The target is the Predicted Peptidoglycan domain-containing protein from Syntrophus gentianae.

Target sequence: MKPFDFAFEQTLCLEGGYSDDPDDRGGRTNWGITEATLKDACSRGLVQNKDVSALSKEEARLIYKADYWDALKLDSVLSPAIAAEIFDTAVNMGRSAAVKILQEALHYLGESLAVDGVMGMKTLGALNKWSSKDERALFVCLNGFQFMRYVGIVEMNASQKRFSRGWTKRIQTYKEG

Starting minibinder sequence: MEKRLSLAEVFDILFELFAKYAGTPKSRRKFQKLFKKVLRRMVESPSDSDEVMSAEEFQKMIDEFEKQFQ

Backbone model:
């Protein structure tokens, strides 16, 4: 199984993408894709379907790959587990937030990086270095800094408290996979 | 004899503490201090399994944190 396929299936399960989710007030969703996201994907030629209710899993796969996996250069991440974690964070919280979380984790581990939300070569190099040096420490830190961003969101937007109730189910069992 | 907690169990408990106590900027800063202590302990754990922290040690950290609100 390719690293993206593993990450996509793992994250899709967590999104509850098999039904309309009323928590997504951006309108109707399917596979976690909003009508607005689908319109944008169509305008870019990623998919032909404009009807979110008819969106296939494979069309969703194309959108997730282009907008998250490829946009963050996750093919260049040597650890499939770390790539999957970053991908999941990006789908859940956005690309810039996912990279900032990664950069905060790397900074905590001793790397001299800007926390700018851009997946540049210095960030990729440091992340691959730590994946080799101590993958478990990086994995723990990624979850830790994602947690802190989640609690910051809950504090700022009390009406979104249920994000926090489901978040711990995103924590993957390290090395038991 | 010593129960150890998984990463998911630790964060689930931390989230409950946040929800219960961290409703103001001041209490949030106290929670952030707890979080940093917990994170350091989990990162330094010698286990290469999902068990990241002694339940007894974690409970002591929680007890010290909760005293700030009594």
């Amino acid at each position: 199984m390719k690293p993206f396929d593993f990450a996509f299936e793992q994250t899709l399960c967590l999104e509850g993408g098999y039904s309309d989710d009323p928590d997504d007030r951006g309108g109707r969703t399917n596979w976690g894709i909003t009508e607005a996201t689908l319109k944008d994907a169509c305008s870019r030629g990623l998919v032909q379907n404009k009807d979110v209710s008819a969106l296939s899993k494979e069309e969703a796969r194309l959108i997730y790959k282009a907008d998250y996996w490829d946009a963050l250069k996750l093919d260049s991440v040597l650890s499939p587990a770390i790539a999957a974690e970053i991908f999941d964070t990006a789908v859940n919280m956005g690309r810039s937030a996912a990279v900032k979380i990664l950069q905060e984790a790397l900074h905590y581990l001793g790397e001299s990086l800007a926390v700018d939300g851009v997946m540049g070569m210095k960030t990729l190099g440091a992340l691959n270095k730590w994946s080799s040096k101590d993958e478990r420490a990086l994995f723990v830190c990624l979850n830790g800094f994602q947690f802190m961003r989640y609690v910051g969101i809950v504090e700022m937007n009390a009406s979104q408290k249920r994000f926090s109730r489901g978040w711990t189910k995103r924590i993957q069992t390290y090395k038991e996979g | 004899m010593e129960k150890r907690l998984s990463l998911a169990e630790v964060f689930d408990i931390l989230f409950e503490l946040f929800a219960k106590y961290a409703g103001t900027p001041k209490s949030r800063r106290k929670f952030q201090k707890l979080f940093k202590k917990v994170l350091r302990r989990m990162v330094e754990s010698p286990s290469d399994s999902d068990e990241v922290m002694s339940a007894e040690e974690f409970q002591k950290m929680i007890d010290e944190f909760e005293k700030q609100f009594q």

However reasonable they seem, the structures and binding effects described here are computed, not measured.

Q: What happens when K30A, Q32R and K36Y are made in the binder's second helix? Q32 rests against target M148, while neither lysine has a lasting contact.

A: The trio is predicted to boost binding and is carried forward as the current lead. R32 keeps the M148 contact and adds a salt bridge to target E155, Y36 lies against target F145, and A30 stays out of the interface. Binder F15 loses target V151. The new charge pair and aromatic contact are both plausible contributors, though neither is added alone.

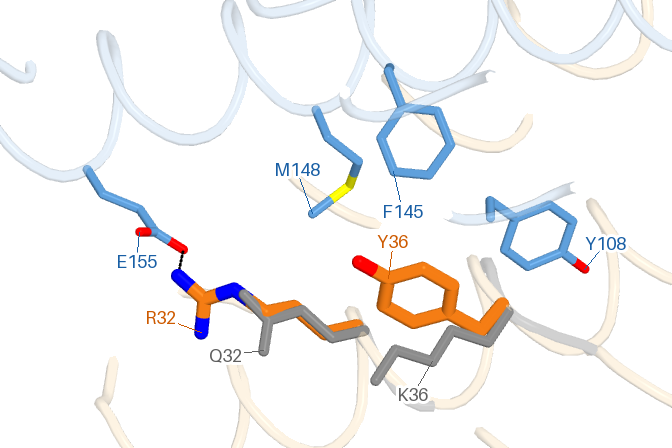
Q32R and K36Y with target Y108, F145, M148 and E155, showing old side chains in gray, new ones in orange and target residues in blue. These views use one predicted model apiece and draw its polar contacts as dashes; a bond that most other predictions lack is treated as absent in the text.

Q: How do F18L, F31I and L39G fare? F18, in the first helix, meets target V151, V154 and E155. In the second, F31 meets target F147, and L39 meets target Y108 and F145.

A: They are computed to be strongly unfavorable. No reliable bound arrangement emerges. All three shrink hydrophobic side chains, so lost packing is a likely cause, and glycine may also weaken the helix.

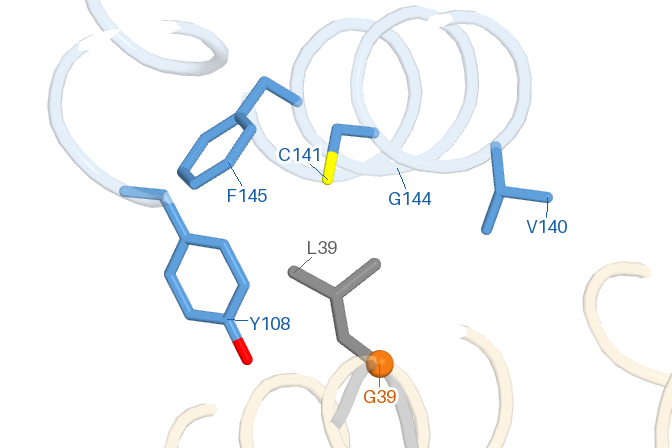
L39G, overlaid on the current lead's pose, with target Y108, V140 and F145.

Q: What about S47D, at a loop serine lying against target R136?

A: Predicted binding is essentially unchanged, and the edit is not kept. D47 makes a backbone hydrogen bond with R136, but the opposite charges form no salt bridge, which may explain the lack of gain.

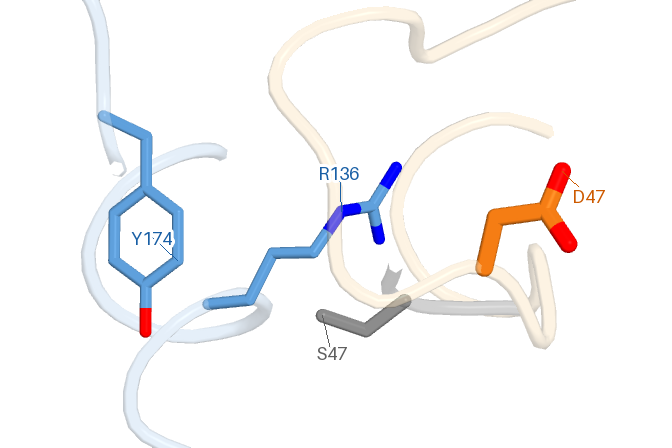
S47D with target R136 and Y174.

Q: In the first helix, binder D12 touches target T168 and hydrogen bonds to it. What does D12H do?

A: The edit is computed to be neutral, so D12 stays. H12 only grazes T168, suggesting that the lost hydrogen bond contributes little.

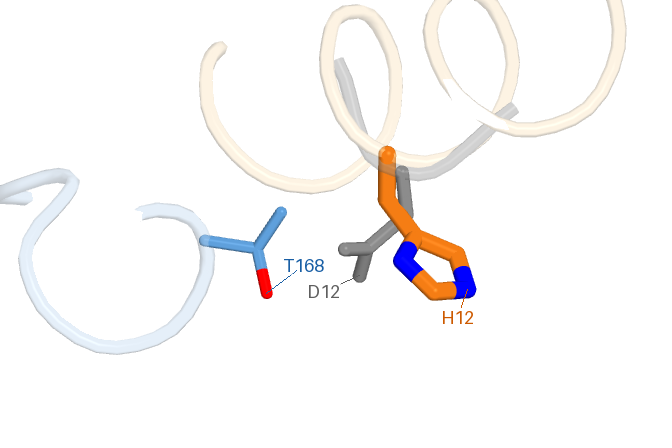
D12H beside target T168.

Q: What follows from L39F, R40Y and V43K in the second helix? L39 sits against target Y108 and F145, R40 brushes Y108, and V43 skims a target patch including L109, A137, V140 and C141.

A: This set is predicted to diminish binding sharply. The binder can no longer be placed with confidence. Phenylalanine may be too bulky for the leucine's site, or lysine may bring a charge too near nonpolar surface, but the trial cannot separate the edits.

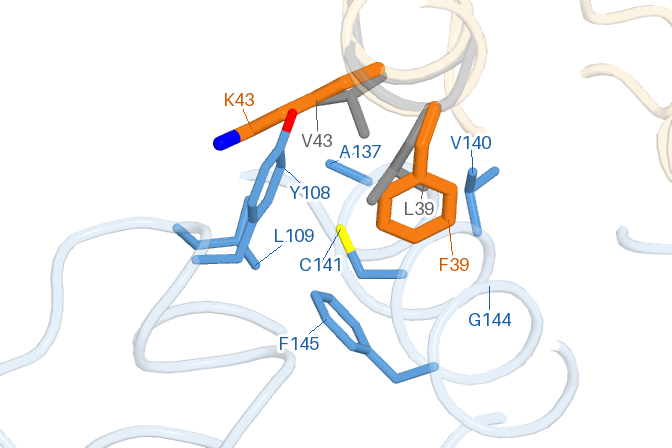
L39F and V43K, overlaid on the current lead's pose, with target Y108, L109, V140 and F145.

Q: And A8M, R40M and P46E? A8, in the first helix, nestles against target I171. R40 lightly touches target Y108, as the loop residue P46 does target R136.

A: The computed effect is highly unfavorable. M8 makes only glancing contact with target T168, K169 and I171, M40 still brushes Y108, and E46 has no stable partner. Binder L39 shifts from target F145 to V140. A poor fit at position 8 or a looser loop without proline could be responsible.

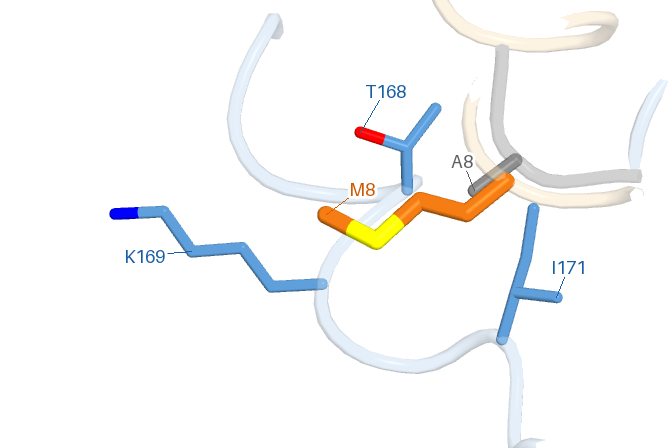
A8M with target T168, K169 and I171.

Q: What does D12A do, removing the binder carboxylate beside target T168?

A: Predicted binding holds level, and the current lead stands. A12 scarcely reaches T168. Two quite different replacements now give up the hydrogen bond without clear cost, perhaps because water satisfies the threonine about as well.

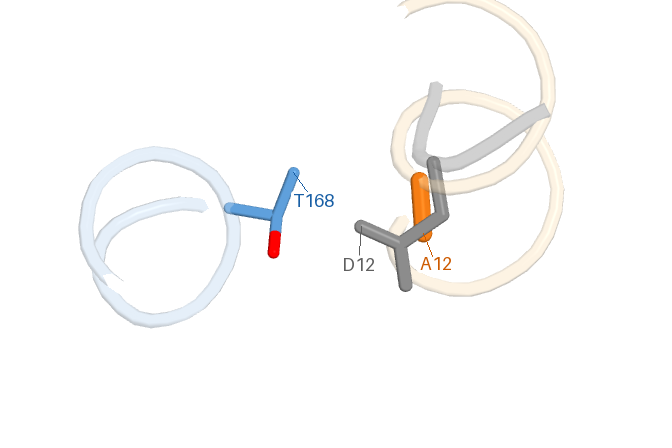
D12A beside target T168.

Q: How does L39D fare, at the leucine that contacts target Y108 and F145?

A: On its own, it is predicted to diminish binding greatly. No dependable complex is obtained. Aspartate is charged and costly to strip of water, so it probably cannot stand in for leucine at this largely nonpolar site.

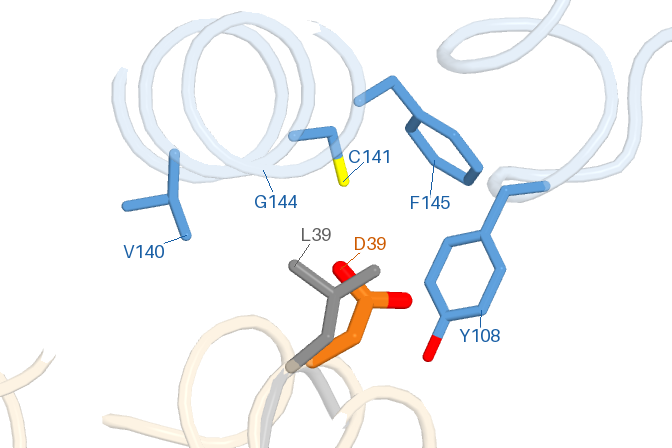
L39D, overlaid on the current lead's pose, with target Y108, C141 and F145.

Q: What comes of A8R, L14I and D50N? In the first helix, A8 touches target I171 and L14 touches target F147, while the loop residue D50 lies against target T173.

A: The combination is computed to be unfavorable. R8 contacts target K169 instead of I171, I14 keeps F147, and N50 only skims target T173, Y174 and K175. Binder E51 gains a backbone hydrogen bond with target R136. Trading a small hydrophobic contact for one between two positive residues may account for part of the loss.

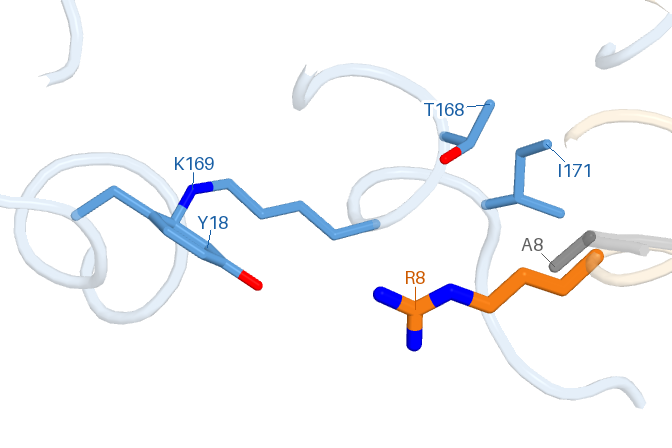
A8R with target T168, K169 and I171.

Q: What about A8S, F31Y and F35V? A8 meets target I171 and F31 meets target F147, while F35, in the second helix, covers target G144, F147 and M148.

A: Together they are predicted to diminish binding by a wide margin. S8 has no lasting contact, Y31 adds target V151, and V35 no longer reaches G144. Other contacts reshuffle, with binder Y36 and L39 gaining partners and L7 and D12 losing them. Since glycine leaves room for a large ring, valine may leave a cavity over G144, although its share of the effect is unknown.

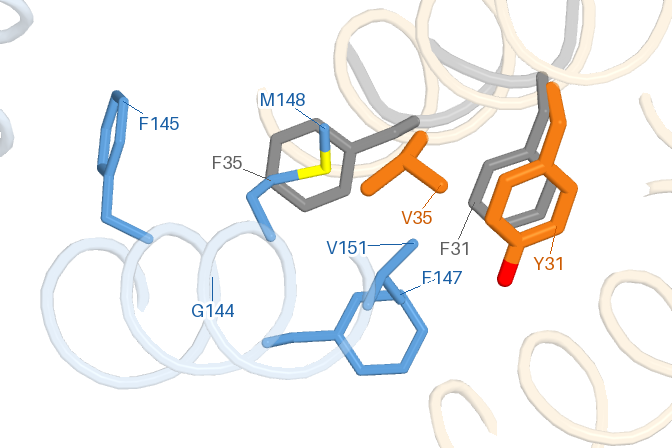
F35V and F31Y with target G144, F147, M148 and V151.

Q: Binder L39 lies against target Y108 and F145. What does L39A do?

A: The edit is computed to be severely unfavorable, leaving no trustworthy placement on the target. Alanine is uncharged and suits a helix, so the likely problem is the loss of leucine's nonpolar bulk.

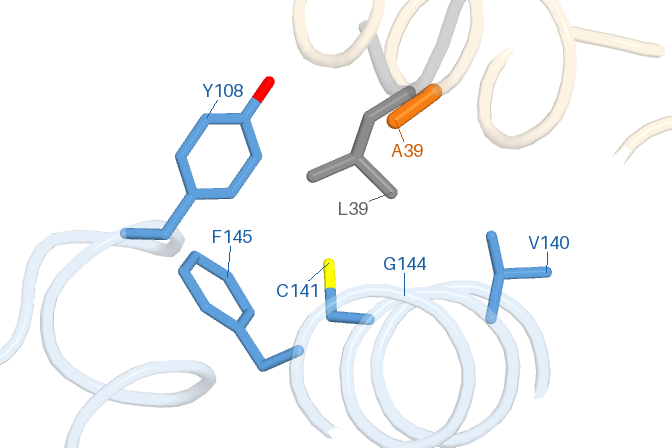
L39A with target Y108, V140, C141 and F145.

Q: How do F15A, F18D and S45N fare? F15, in the first helix, contacts target F147, Y150, S164, W167 and T168. F18 contacts target V151, V154 and E155, and the loop residue S45 has a backbone hydrogen bond with target R136.

A: Surprisingly, the set is computed to be about neutral, and it is not kept. A15 just grazes F147, D18 sits close to the like-charged E155, and N45 preserves the backbone bond. These contacts do not explain why so much lost aromatic surface is tolerated.

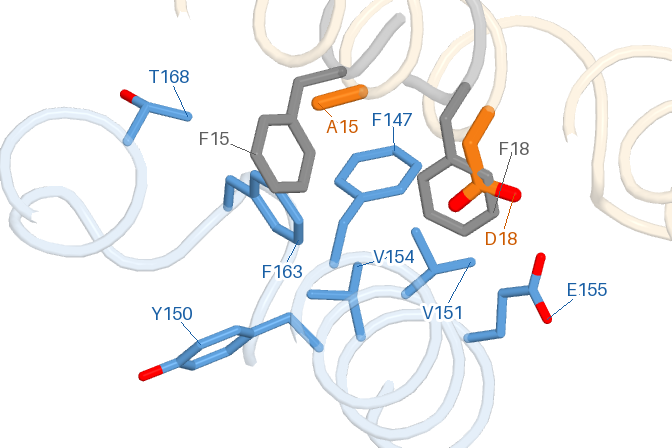
F15A and F18D with target F147, Y150, V151 and E155.

Q: Binder R32 leans on target M148 and forms a salt bridge with target E155. What does R32Y do?

A: Little change in binding is predicted, so arginine remains. Y32 keeps M148 and hydrogen bonds to E155. Both side chains offer a nonpolar stretch with a polar tip, which may let them do the same job.

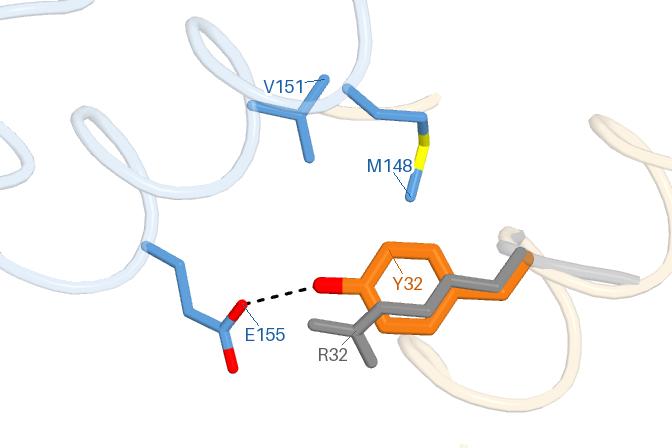
R32Y with target M148, V151 and E155.

Q: What happens with F18H, at the ring lying against target V151, V154 and E155?

A: This edit is computed to be favorable and joins the current lead. H18 gives up V154, retains V151 and E155, and adds a hydrogen bond to E155. Binder F31 also gains V151. Histidine probably suits this mixed surface by combining a flat ring with a hydrogen bond donor, a pairing that phenylalanine, leucine and aspartate lack.

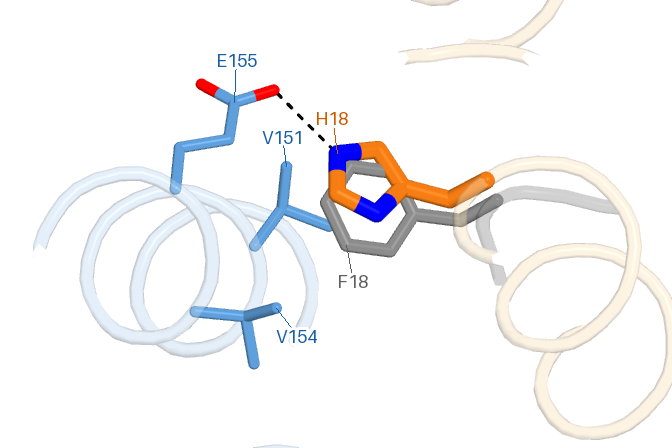
F18H with target V151, V154 and E155.

Q: What about R32K, R40D and S49R? R32 engages target M148 and E155, R40 brushes target Y108, and the loop residue S49 just reaches target R136.

A: Predicted binding stays about the same, and the set is not kept. K32 loses the salt bridge and only skims M148. D40 forms hydrogen bonds with Y108, one involving backbone, and R49 rests on target K175. Binder F15 adds a backbone hydrogen bond with target R165. These new contacts may offset the losses at position 32, or those losses may matter little.

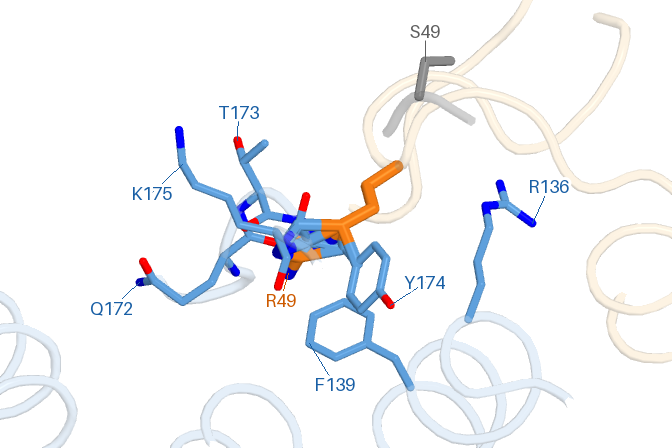
S49R with target R136, T173, Y174 and K175.

Q: What follows from S47D, S49G and D50G in the binder's loop? S47 has a backbone hydrogen bond with target R136, S49 grazes the same arginine, and D50 lies against target T173.

A: The computed effect is neutral, so the current lead is unchanged. D47 rests against R136 without the hydrogen bond, and both glycines touch T173 only lightly. These loop side chains seem to contribute little.

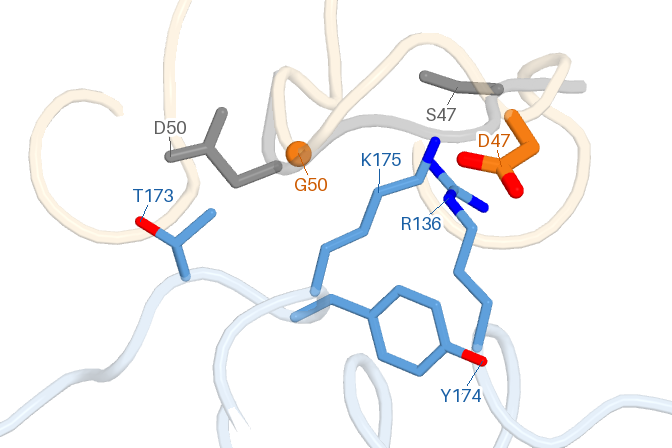
D50G and S47D with target R136, T173, Y174 and K175.

Q: How do R40K, M42A and D50E fare? R40 brushes target Y108 and D50 meets target T173. M42, in the second helix, sits against target V140 and has a backbone hydrogen bond with target R136.

A: No clear shift in binding is predicted, and the edits are set aside. K40 still brushes Y108 and E50 keeps T173, while A42 loses the hydrogen bond and hardly reaches V140. Binder L7 loses target F139. Meanwhile binder V43 settles against target A137 and V140, and binder P46 gains a backbone hydrogen bond with R136, so neighbors may take over the methionine's role.

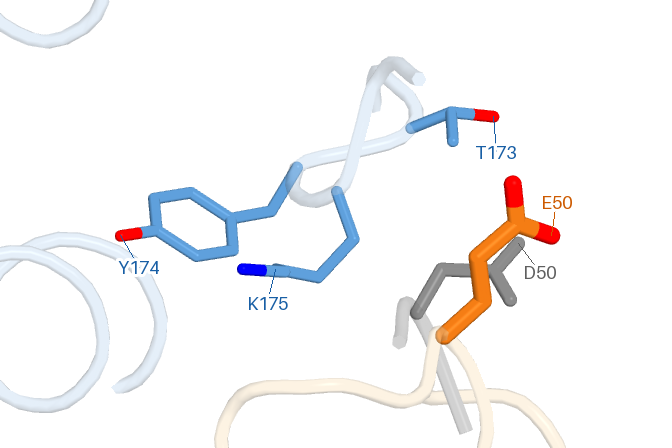
D50E with target T173, Y174 and K175.

The best design overall carries F18H, K30A, Q32R and K36Y. Together they are predicted to boost binding greatly over the start, with a confidently modelled interface.

Final sequence: MEKRLSLAEVFDILFELHAKYAGTPKSRRAFRKLFYKVLRRMVESPSDSDEVMSAEEFQKMIDEFEKQFQ

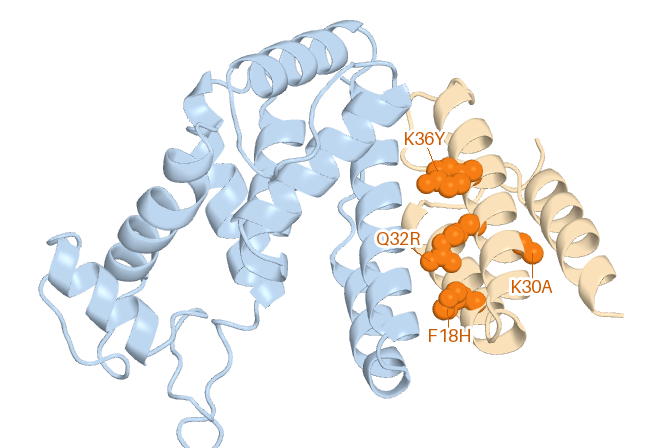
The whole final complex, with the target in pale blue, the binder in pale orange and the side chains that differ from the start as orange spheres.

For this target, the predictions favor two helices that lay hydrophobic side chains around target G144, F145, F147 and M148. Binder L7, F11, L14, F15, F31, F35, Y36 and L39 form that face, though L7 and F11 are never edited and F15 proves replaceable in one combination. The clearest preference is for a medium-sized hydrophobic residue, leucine, at position 39. Alanine or aspartate alone is computed to be very unfavorable there, as are sets containing glycine or phenylalanine. Keeping a small nonpolar residue at position 8 and phenylalanines at 31 and 35 also looks prudent, although that evidence comes only from combined edits.

Near target E155, the predictions favor side chains that both pack and donate a hydrogen bond: histidine at binder position 18, and arginine or tyrosine at 32. Binder D12 and the loop serines tolerate change, but the replacements tried there bring no predicted gain. The main things to avoid are shrinking the hydrophobic residues of the second helix from positions 31 to 39 and putting a negative charge in place of L39.